Target, the flagellar hook-basal body complex protein FliE of Listeria monocytogenes serovar 1/2a: MAIESINAASVLPKVTLGETAKTDNAAGAGNTFTQMLDSMSDTQSNAQTSVSNLLTTGEGNASDVLIQMKKAESEMKTAAVIRDNVIESYKQLLNMQV

Starting design, a 76-residue minibinder: SDELSDEEKIEFIKEVAKILPRIIKYLKKYKGKGVKKLIKNAIKIAKSLIKYAKKKDDQEEIIEELKEIIEELESL

This is the structural model for those sequences.
């Protein structure tokens, strides 16, 4: 019974990692970028409301709002890297077409 | 839990004002409808900071920095 766990562990991590990386480079990155834009919009909208409440009423937590702002920045940084990679992959596909 | 003092609110404003230029840097790389909403929200954040800072003494420097941030966002 325990033997199946050893075989599955040796195969699953390698297969999952390799297949996911190969199949999702262009199309998967584009979908991820769109989802990140939606997440960034929600994060920033929540931060806007929290900033306003904190300054006008004194309610809320300044550290949490700063973390939200830094998270929004980090999401934008990550999205820029993903978008650049998608653009480069698309250019490579276009160069292969005649 | 803890209520913020006026000094802590000003320090908070200064910290947000440091983040906004970095957000602008990445917004310049994007073009599209999603970016417009992000720009609009950033402007609203900066305007909220200015509104509070104008009520406090000796905050002219941070107010001018925030005005420059808004001008840059509006130019996008």

The site on FliE was largely helical, with a hydrophobic surface that included Val51, Leu54, Leu55, Leu66, Met69 and Met76. The binder's first helix lay along it, from Phe12 among the target's leucines to Tyr30 beside target Phe33 and Ala80. The second helix met a polar edge formed by target Ser41, Gln44 and Gln48.

All structures and effects on binding described here were predicted by computation, not measured. Each trial modified the best design so far, called the parent.

## Trial 1: Lys9 and Val16

In the binder's first helix, lysine 9 was changed to glutamine and valine 16 to methionine. Lys9 had rested against target Leu55, while Val16 had only grazed target Leu66 and Met69. Computed binding went down, and the parent was kept. The variant could not be placed reliably on FliE, so no contacts were available to explain the loss.

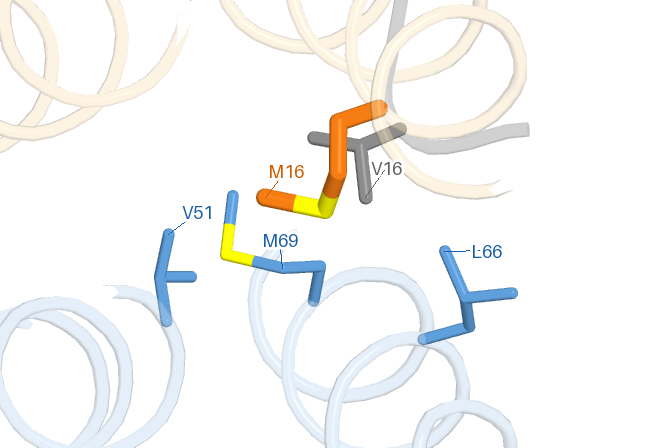
Valine 16 to methionine near target Val51, Leu66 and Met69, with the old side chain gray, the new one orange and target residues blue. Here and below, any dashes link polar atoms that lie close in one sampled model; the discussion ignores those that don't recur across predictions.

## Trial 2: Glu3 and Asn41

The replacements were glutamate 3 to phenylalanine and asparagine 41 to phenylalanine. Glu3, in the N-terminal loop, had made no lasting contact, and Asn41, in the second helix, had touched target Gln44. The pair was predicted to be deleterious and was dropped. No dependable complex emerged, and the two effects could not be separated.

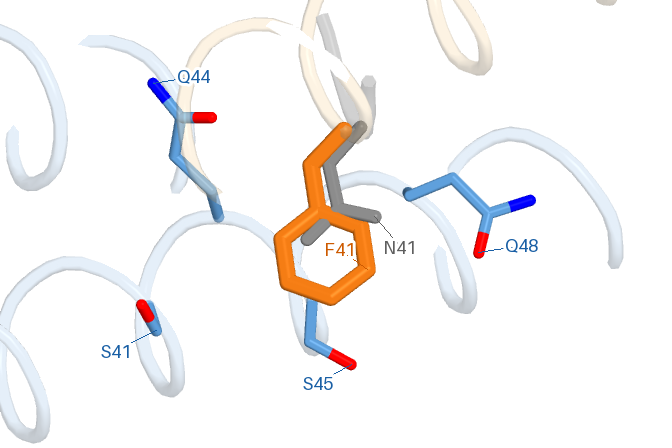
Asparagine 41 to phenylalanine beside target Ser41, Gln44, Ser45 and Gln48.

## Trial 3: Tyr26

Tyrosine 26, which lay in the first helix against target Met76 and Lys77, was changed to glutamate. The modelled interface improved, and this variant became the parent. Glu26 kept both neighbours but brought its negative charge near target Glu73, while binder Tyr30 lost contact with target Arg83. Attraction to Lys77 may have helped, but no salt bridge appeared, and the contacts did not clearly explain the gain.

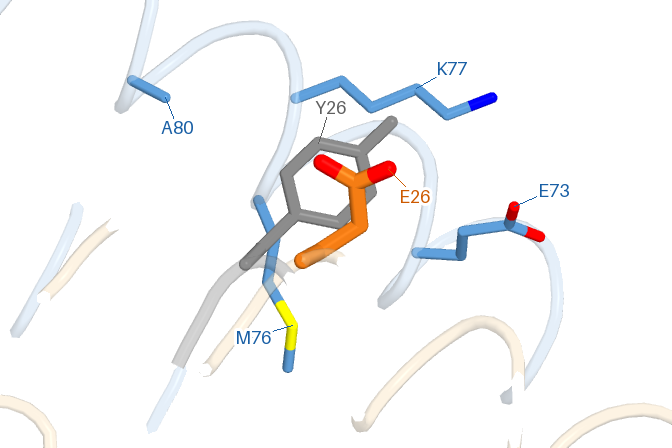
Tyrosine 26 to glutamate among target Glu73, Met76, Lys77 and Ala80.

## Trial 4: Asn41

Asparagine 41 to phenylalanine was now tried alone, at the contact with target Gln44. It was predicted to impair binding and was not kept. The ring reached target Gln44, Ser45 and Gln48, but binder Leu38 no longer packed against Gln44. Covering polar groups with a ring that offers no ordinary hydrogen bonds may have been a poor exchange in this parent.

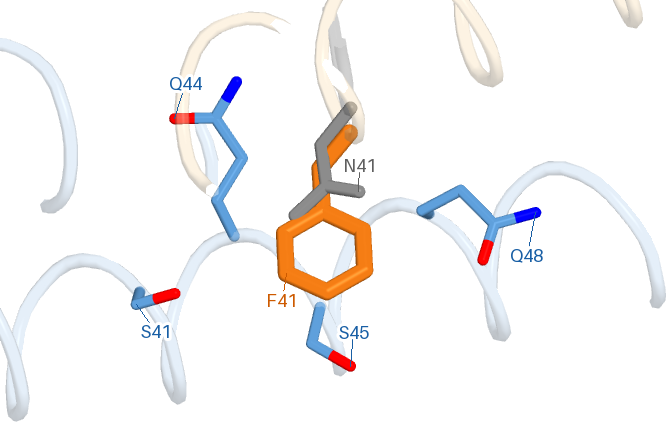
Asparagine 41 to phenylalanine facing target Gln44, Ser45 and Gln48.

## Trial 5: Lys29 and Gly34

Lysine 29 was changed to aspartate and glycine 34 to valine. The backbone of Lys29 had hydrogen-bonded to target Arg83, and Gly34 had lightly touched target Leu37. Computed binding fell sharply, leaving the parent in place. No reliable binding mode was found. Valine may have fitted badly where glycine left room early in the second helix, although the charge reversal could equally have been responsible.

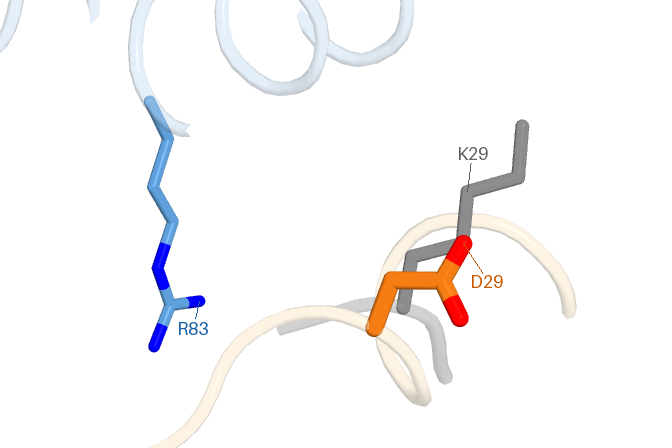
Lysine 29 to aspartate near target Arg83.

## Trial 6: Leu27 and Tyr30

Leucine 27 to valine was combined with tyrosine 30 to asparagine, both late in the first helix. Leu27 had contacted target Met76. Tyr30 had leaned on target Phe33 and Ala80 and hydrogen-bonded to the backbone of Met76 and Ala80. The modelled interface deteriorated severely, and the variant was discarded. Its position on FliE became uncertain, perhaps because both smaller side chains offered less hydrophobic surface.

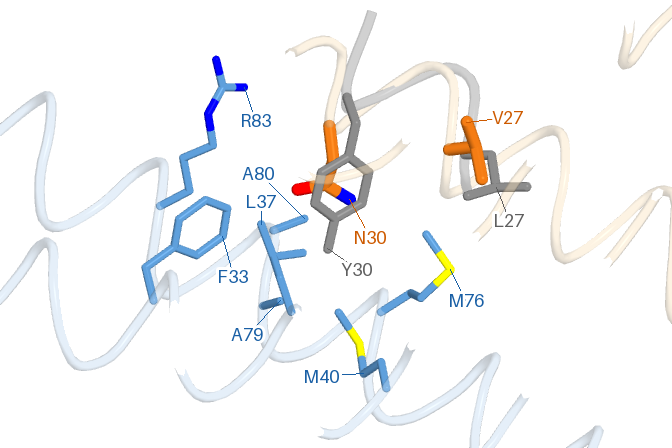
Tyrosine 30 to asparagine and leucine 27 to valine near target Phe33, Met76 and Ala80.

## Trial 7: Val35

In the second helix, valine 35 was changed to leucine. The valine had only brushed target Leu37. The replacement was predicted to be deleterious, so the parent stood. Leucine is longer and branches differently, but without a trustworthy complex the cause remained unclear.

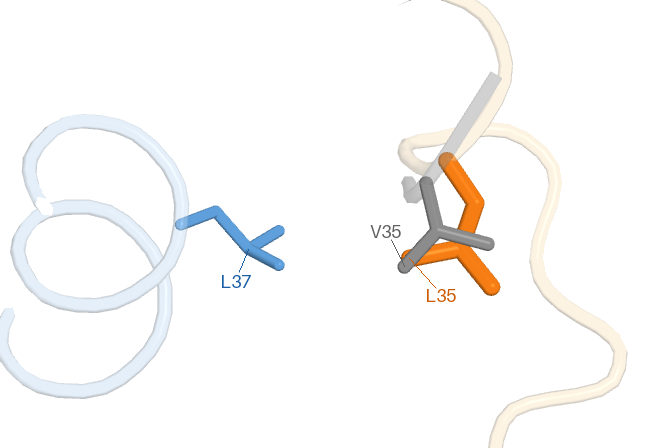
Valine 35 to leucine near target Leu37.

## Trial 8: Leu38

Leucine 38 was changed to lysine. From the second helix, it had nestled among target Met40, Ser41, Gln44 and Met76. Computed binding went down, and leucine was retained. Lys38 touched target Leu37 and hydrogen-bonded to its backbone, but lost Met40 and Ser41. A site flanked by methionines probably suited a branched hydrocarbon better than a charged side chain.

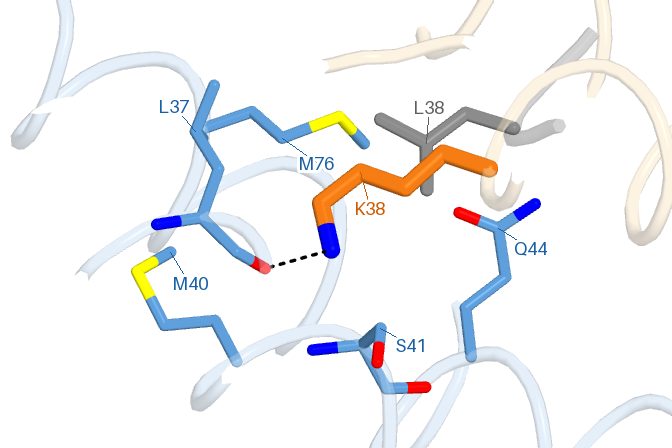
Leucine 38 to lysine among target Leu37, Met40, Ser41, Gln44 and Met76.

## Trial 9: Tyr30

Tyrosine 30 to asparagine was tested alone, at the contact with target Phe33 and Ala80. It was predicted to impair binding greatly and was rejected. The binder again had no well-defined placement, so this replacement sufficed for a loss like that in trial 6. Asparagine was probably too short and polar for this hydrophobic patch.

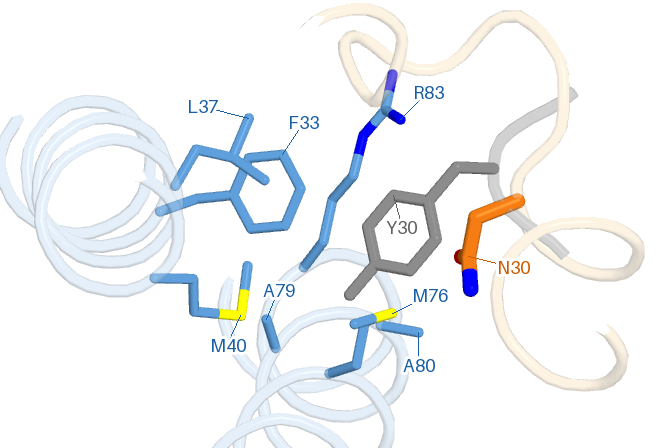
Tyrosine 30 to asparagine facing target Phe33, Met76, Ala79 and Ala80.

## Trial 10: Asp2 and Glu3

In the N-terminal loop, aspartate 2 was changed to asparagine and glutamate 3 to phenylalanine. Both had made only glancing contact with target Gly58. Computed binding went up, giving a new parent. Phe3 lay against target Gly58 and Glu59, and backbone hydrogen bonds joined binder Asn2 to target Gly60 and binder Leu4 to Gly58. Removing two negative charges near Glu59 may have let the loops pair.

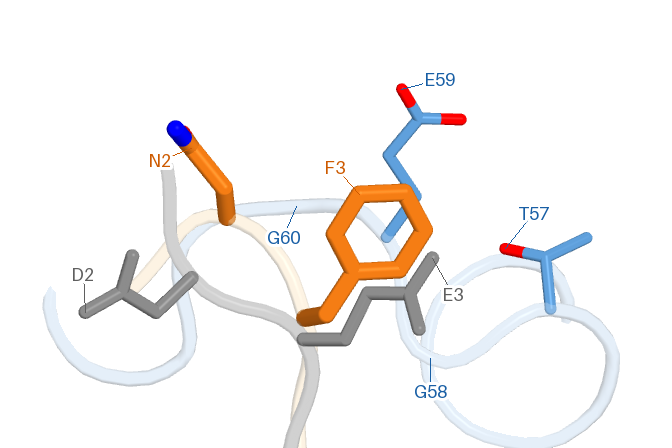
Glutamate 3 to phenylalanine and aspartate 2 to asparagine beside target Thr57, Gly58, Glu59 and Gly60.

## Trial 11: Arg22 and Tyr30

Arginine 22 to glutamine accompanied tyrosine 30 to asparagine. Arg22, in the first helix, had formed a salt bridge with target Glu73, and Tyr30 had contacted target Phe33 and Ala80. The pair was predicted to be strongly deleterious and was set aside. Gln22 still touched Glu73 but without the salt bridge, and Asn30 scarcely reached the target. Since Asn30 alone had caused a large predicted loss, the cost of replacing Arg22 remained unknown.

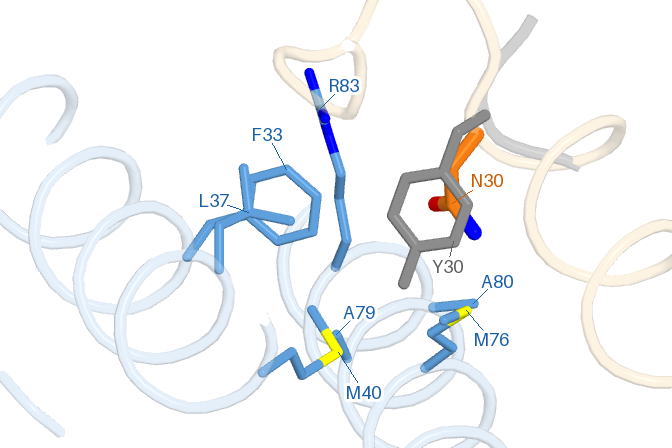
Tyrosine 30 to asparagine near target Phe33, Met76 and Ala80.

## Trial 12: Glu26

Glutamate 26 was changed back to tyrosine. It had touched target Met76 and Lys77, close to the like charge of Glu73. The modelled interface deteriorated, and glutamate stayed. Tyr26 kept the same packing partners, but binder Val16, Ile19 and Leu27 lost contact with target Met69, Leu66 and Met76, respectively. In this parent, the ring may have altered how the first helix was seated.

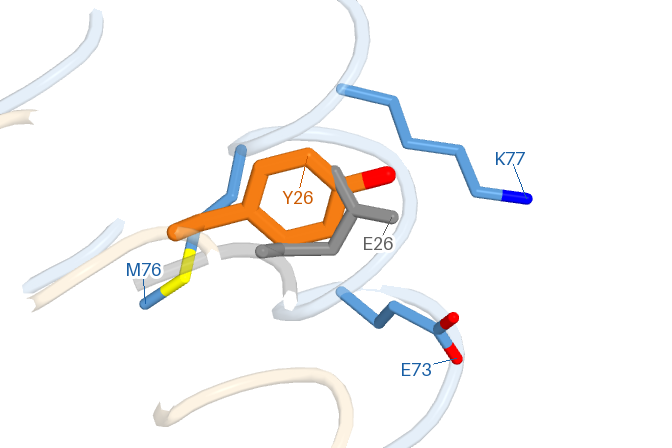
Glutamate 26 to tyrosine beside target Glu73, Met76 and Lys77.

## Trial 13: Phe3

Phenylalanine 3, which lay against target Gly58 and Glu59, was changed to serine. The replacement was predicted to be neutral, and the parent was kept. Ser3 only skimmed target Thr57 and Gly58. The ring therefore seemed dispensable, suggesting that trial 10 owed more to Asn2 or to the removal of negative charge.

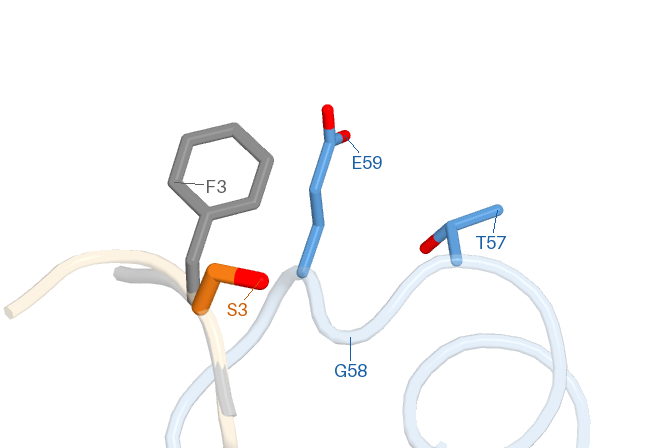
Phenylalanine 3 to serine near target Thr57, Gly58 and Glu59.

## Trial 14: Lys9, Glu26 and Tyr30

The replacements were lysine 9 to valine, glutamate 26 to tyrosine and tyrosine 30 to phenylalanine. Lys9 had touched target Leu55 and hydrogen-bonded to its backbone. Glu26 had met target Met76 and Lys77, and Tyr30 target Phe33 and Ala80. Computed binding dropped steeply, and none was kept. Both new rings found additional neighbours, but the side-chain hydrogen bonds at positions 9 and 30 were gone, Val9 hardly reached Leu55, and the loop pairing loosened. Losses at both ends of the interface may have added up.

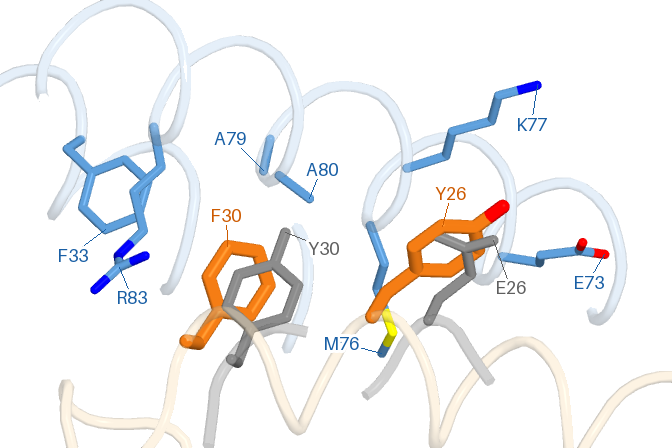
Tyrosine 30 to phenylalanine and glutamate 26 to tyrosine near target Phe33, Glu73, Met76 and Ala80.

## Trial 15: Tyr30, Asn41 and Ala42

Tyrosine 30 was changed to leucine, asparagine 41 to phenylalanine and alanine 42 to serine. Tyr30 had contacted target Phe33, Ala80 and the Met76 backbone. Asn41 had rested on target Gln44, which Ala42 just reached. The combination was predicted to improve binding and became the parent.

Leu30 fitted against target Phe33, Met76, Ala79 and Ala80, with a hydrogen bond from its backbone to Arg83. Phe41 covered target Gln44 and Ser45, and Ser42 hydrogen-bonded to Gln44. Leucine probably supplied hydrophobic packing that Asn30 could not, while serine may have satisfied the glutamine beside the new ring. No single replacement could be credited, and Phe41 alone had lowered computed binding in an earlier parent.

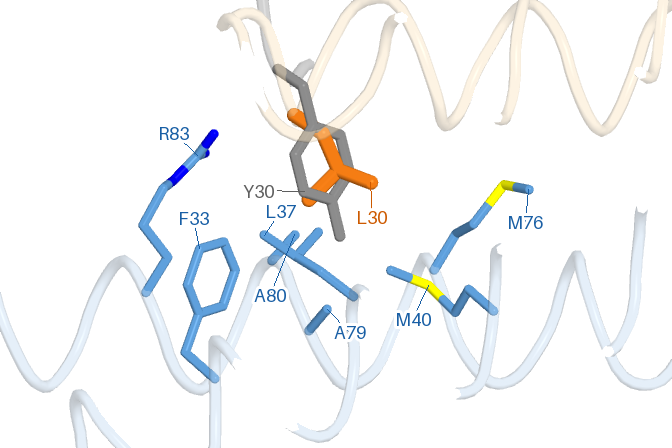
Tyrosine 30 to leucine among target Phe33, Met76, Ala79, Ala80 and Arg83.

## Trial 16: Glu26

Glutamate 26 to tyrosine was tried in the new parent, where Glu26 still touched target Met76 and Lys77. Computed binding was essentially unchanged, so the parent remained. Tyr26 added packing against target Glu73, while binder Leu38 lost target Met76. The contrast with trial 12 suggested that the preference here depended on other binder residues, possibly position 30, one helical turn away.

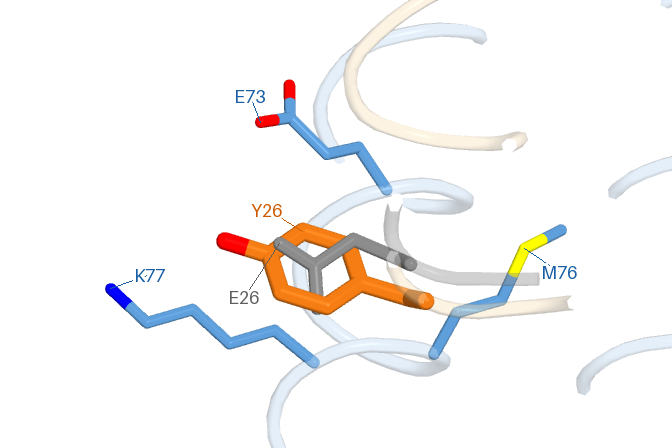
Glutamate 26 to tyrosine facing target Glu73, Met76 and Lys77.

## Trial 17: Lys9 and Glu26

Lysine 9 to leucine was paired with glutamate 26 to tyrosine. Lys9 had engaged target Leu55, and Glu26 target Met76 and Lys77. The modelled interface improved slightly, and both replacements were kept. Leu9 gave up the hydrogen bond to Leu55 and settled against target Leu54, while Tyr26 contacted target Glu73, Met76 and Lys77. Because Tyr26 alone had been neutral in this parent, the small gain probably reflected hydrophobic packing by Leu9, alone or together with the tyrosine.

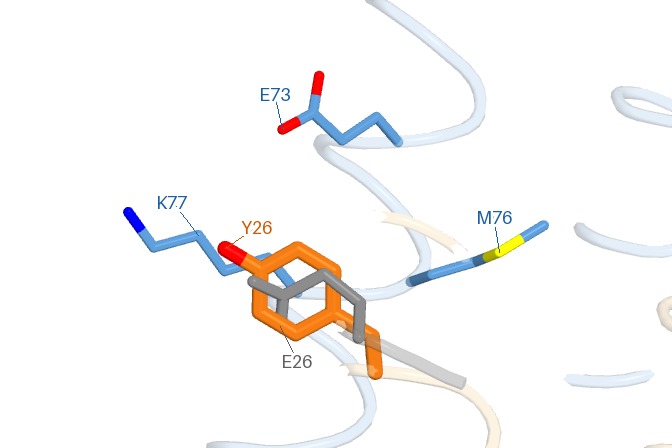
Glutamate 26 to tyrosine near target Glu73, Met76 and Lys77.

## The resulting design

The best design overall came from trial 17: SNFLSDEELIEFIKEVAKILPRIIKYLKKLKGKGVKKLIKFSIKIAKSLIKYAKKKDDQEEIIEELKEIIEELESL

It was predicted to bind far better than the starting design. It carried Asn2, Phe3, Leu9, Leu30, Phe41 and Ser42, with position 26 restored to its original tyrosine.

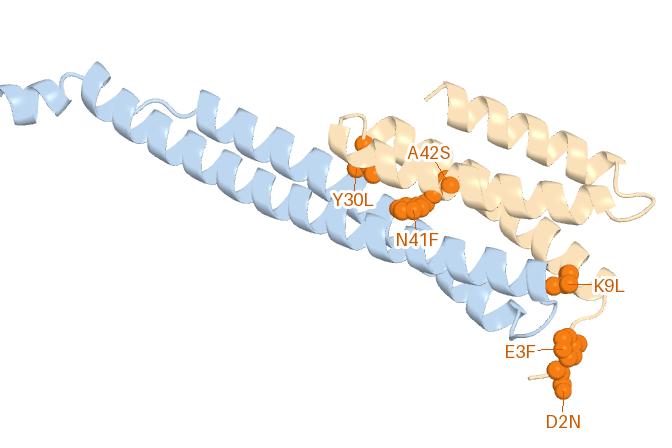
The final complex, with FliE pale blue, the binder pale orange and side chains that differ from the start as orange spheres.

The predictions favored a binder that laid a hydrophobic helical face along FliE. Binder Phe12 sat among target Val51, Leu54, Leu55, Ala62, Val65 and Leu66, and binder Val16, Ile19, Ile23, Leu27 and Ile45 covered target Met69 and Met76. Binder Arg22 paired with target Glu73. These roles were inferred from contacts, as none was tested singly.

At binder position 30, the predictions favored a substantial hydrophobic side chain, either tyrosine or, alongside Phe41 and the hydrogen-bonding Ser42, leucine. They also favored leucine at 38, uncharged residues at 2 and 3 near target Glu59 and, tentatively, leucine at 9. Position 3 needed no ring, and the choice between glutamate and tyrosine at 26 depended on context. The replacements to avoid, by the same predictions, were asparagine at 30 above all, then lysine at 38, leucine at 35 and phenylalanine at 41 on its own.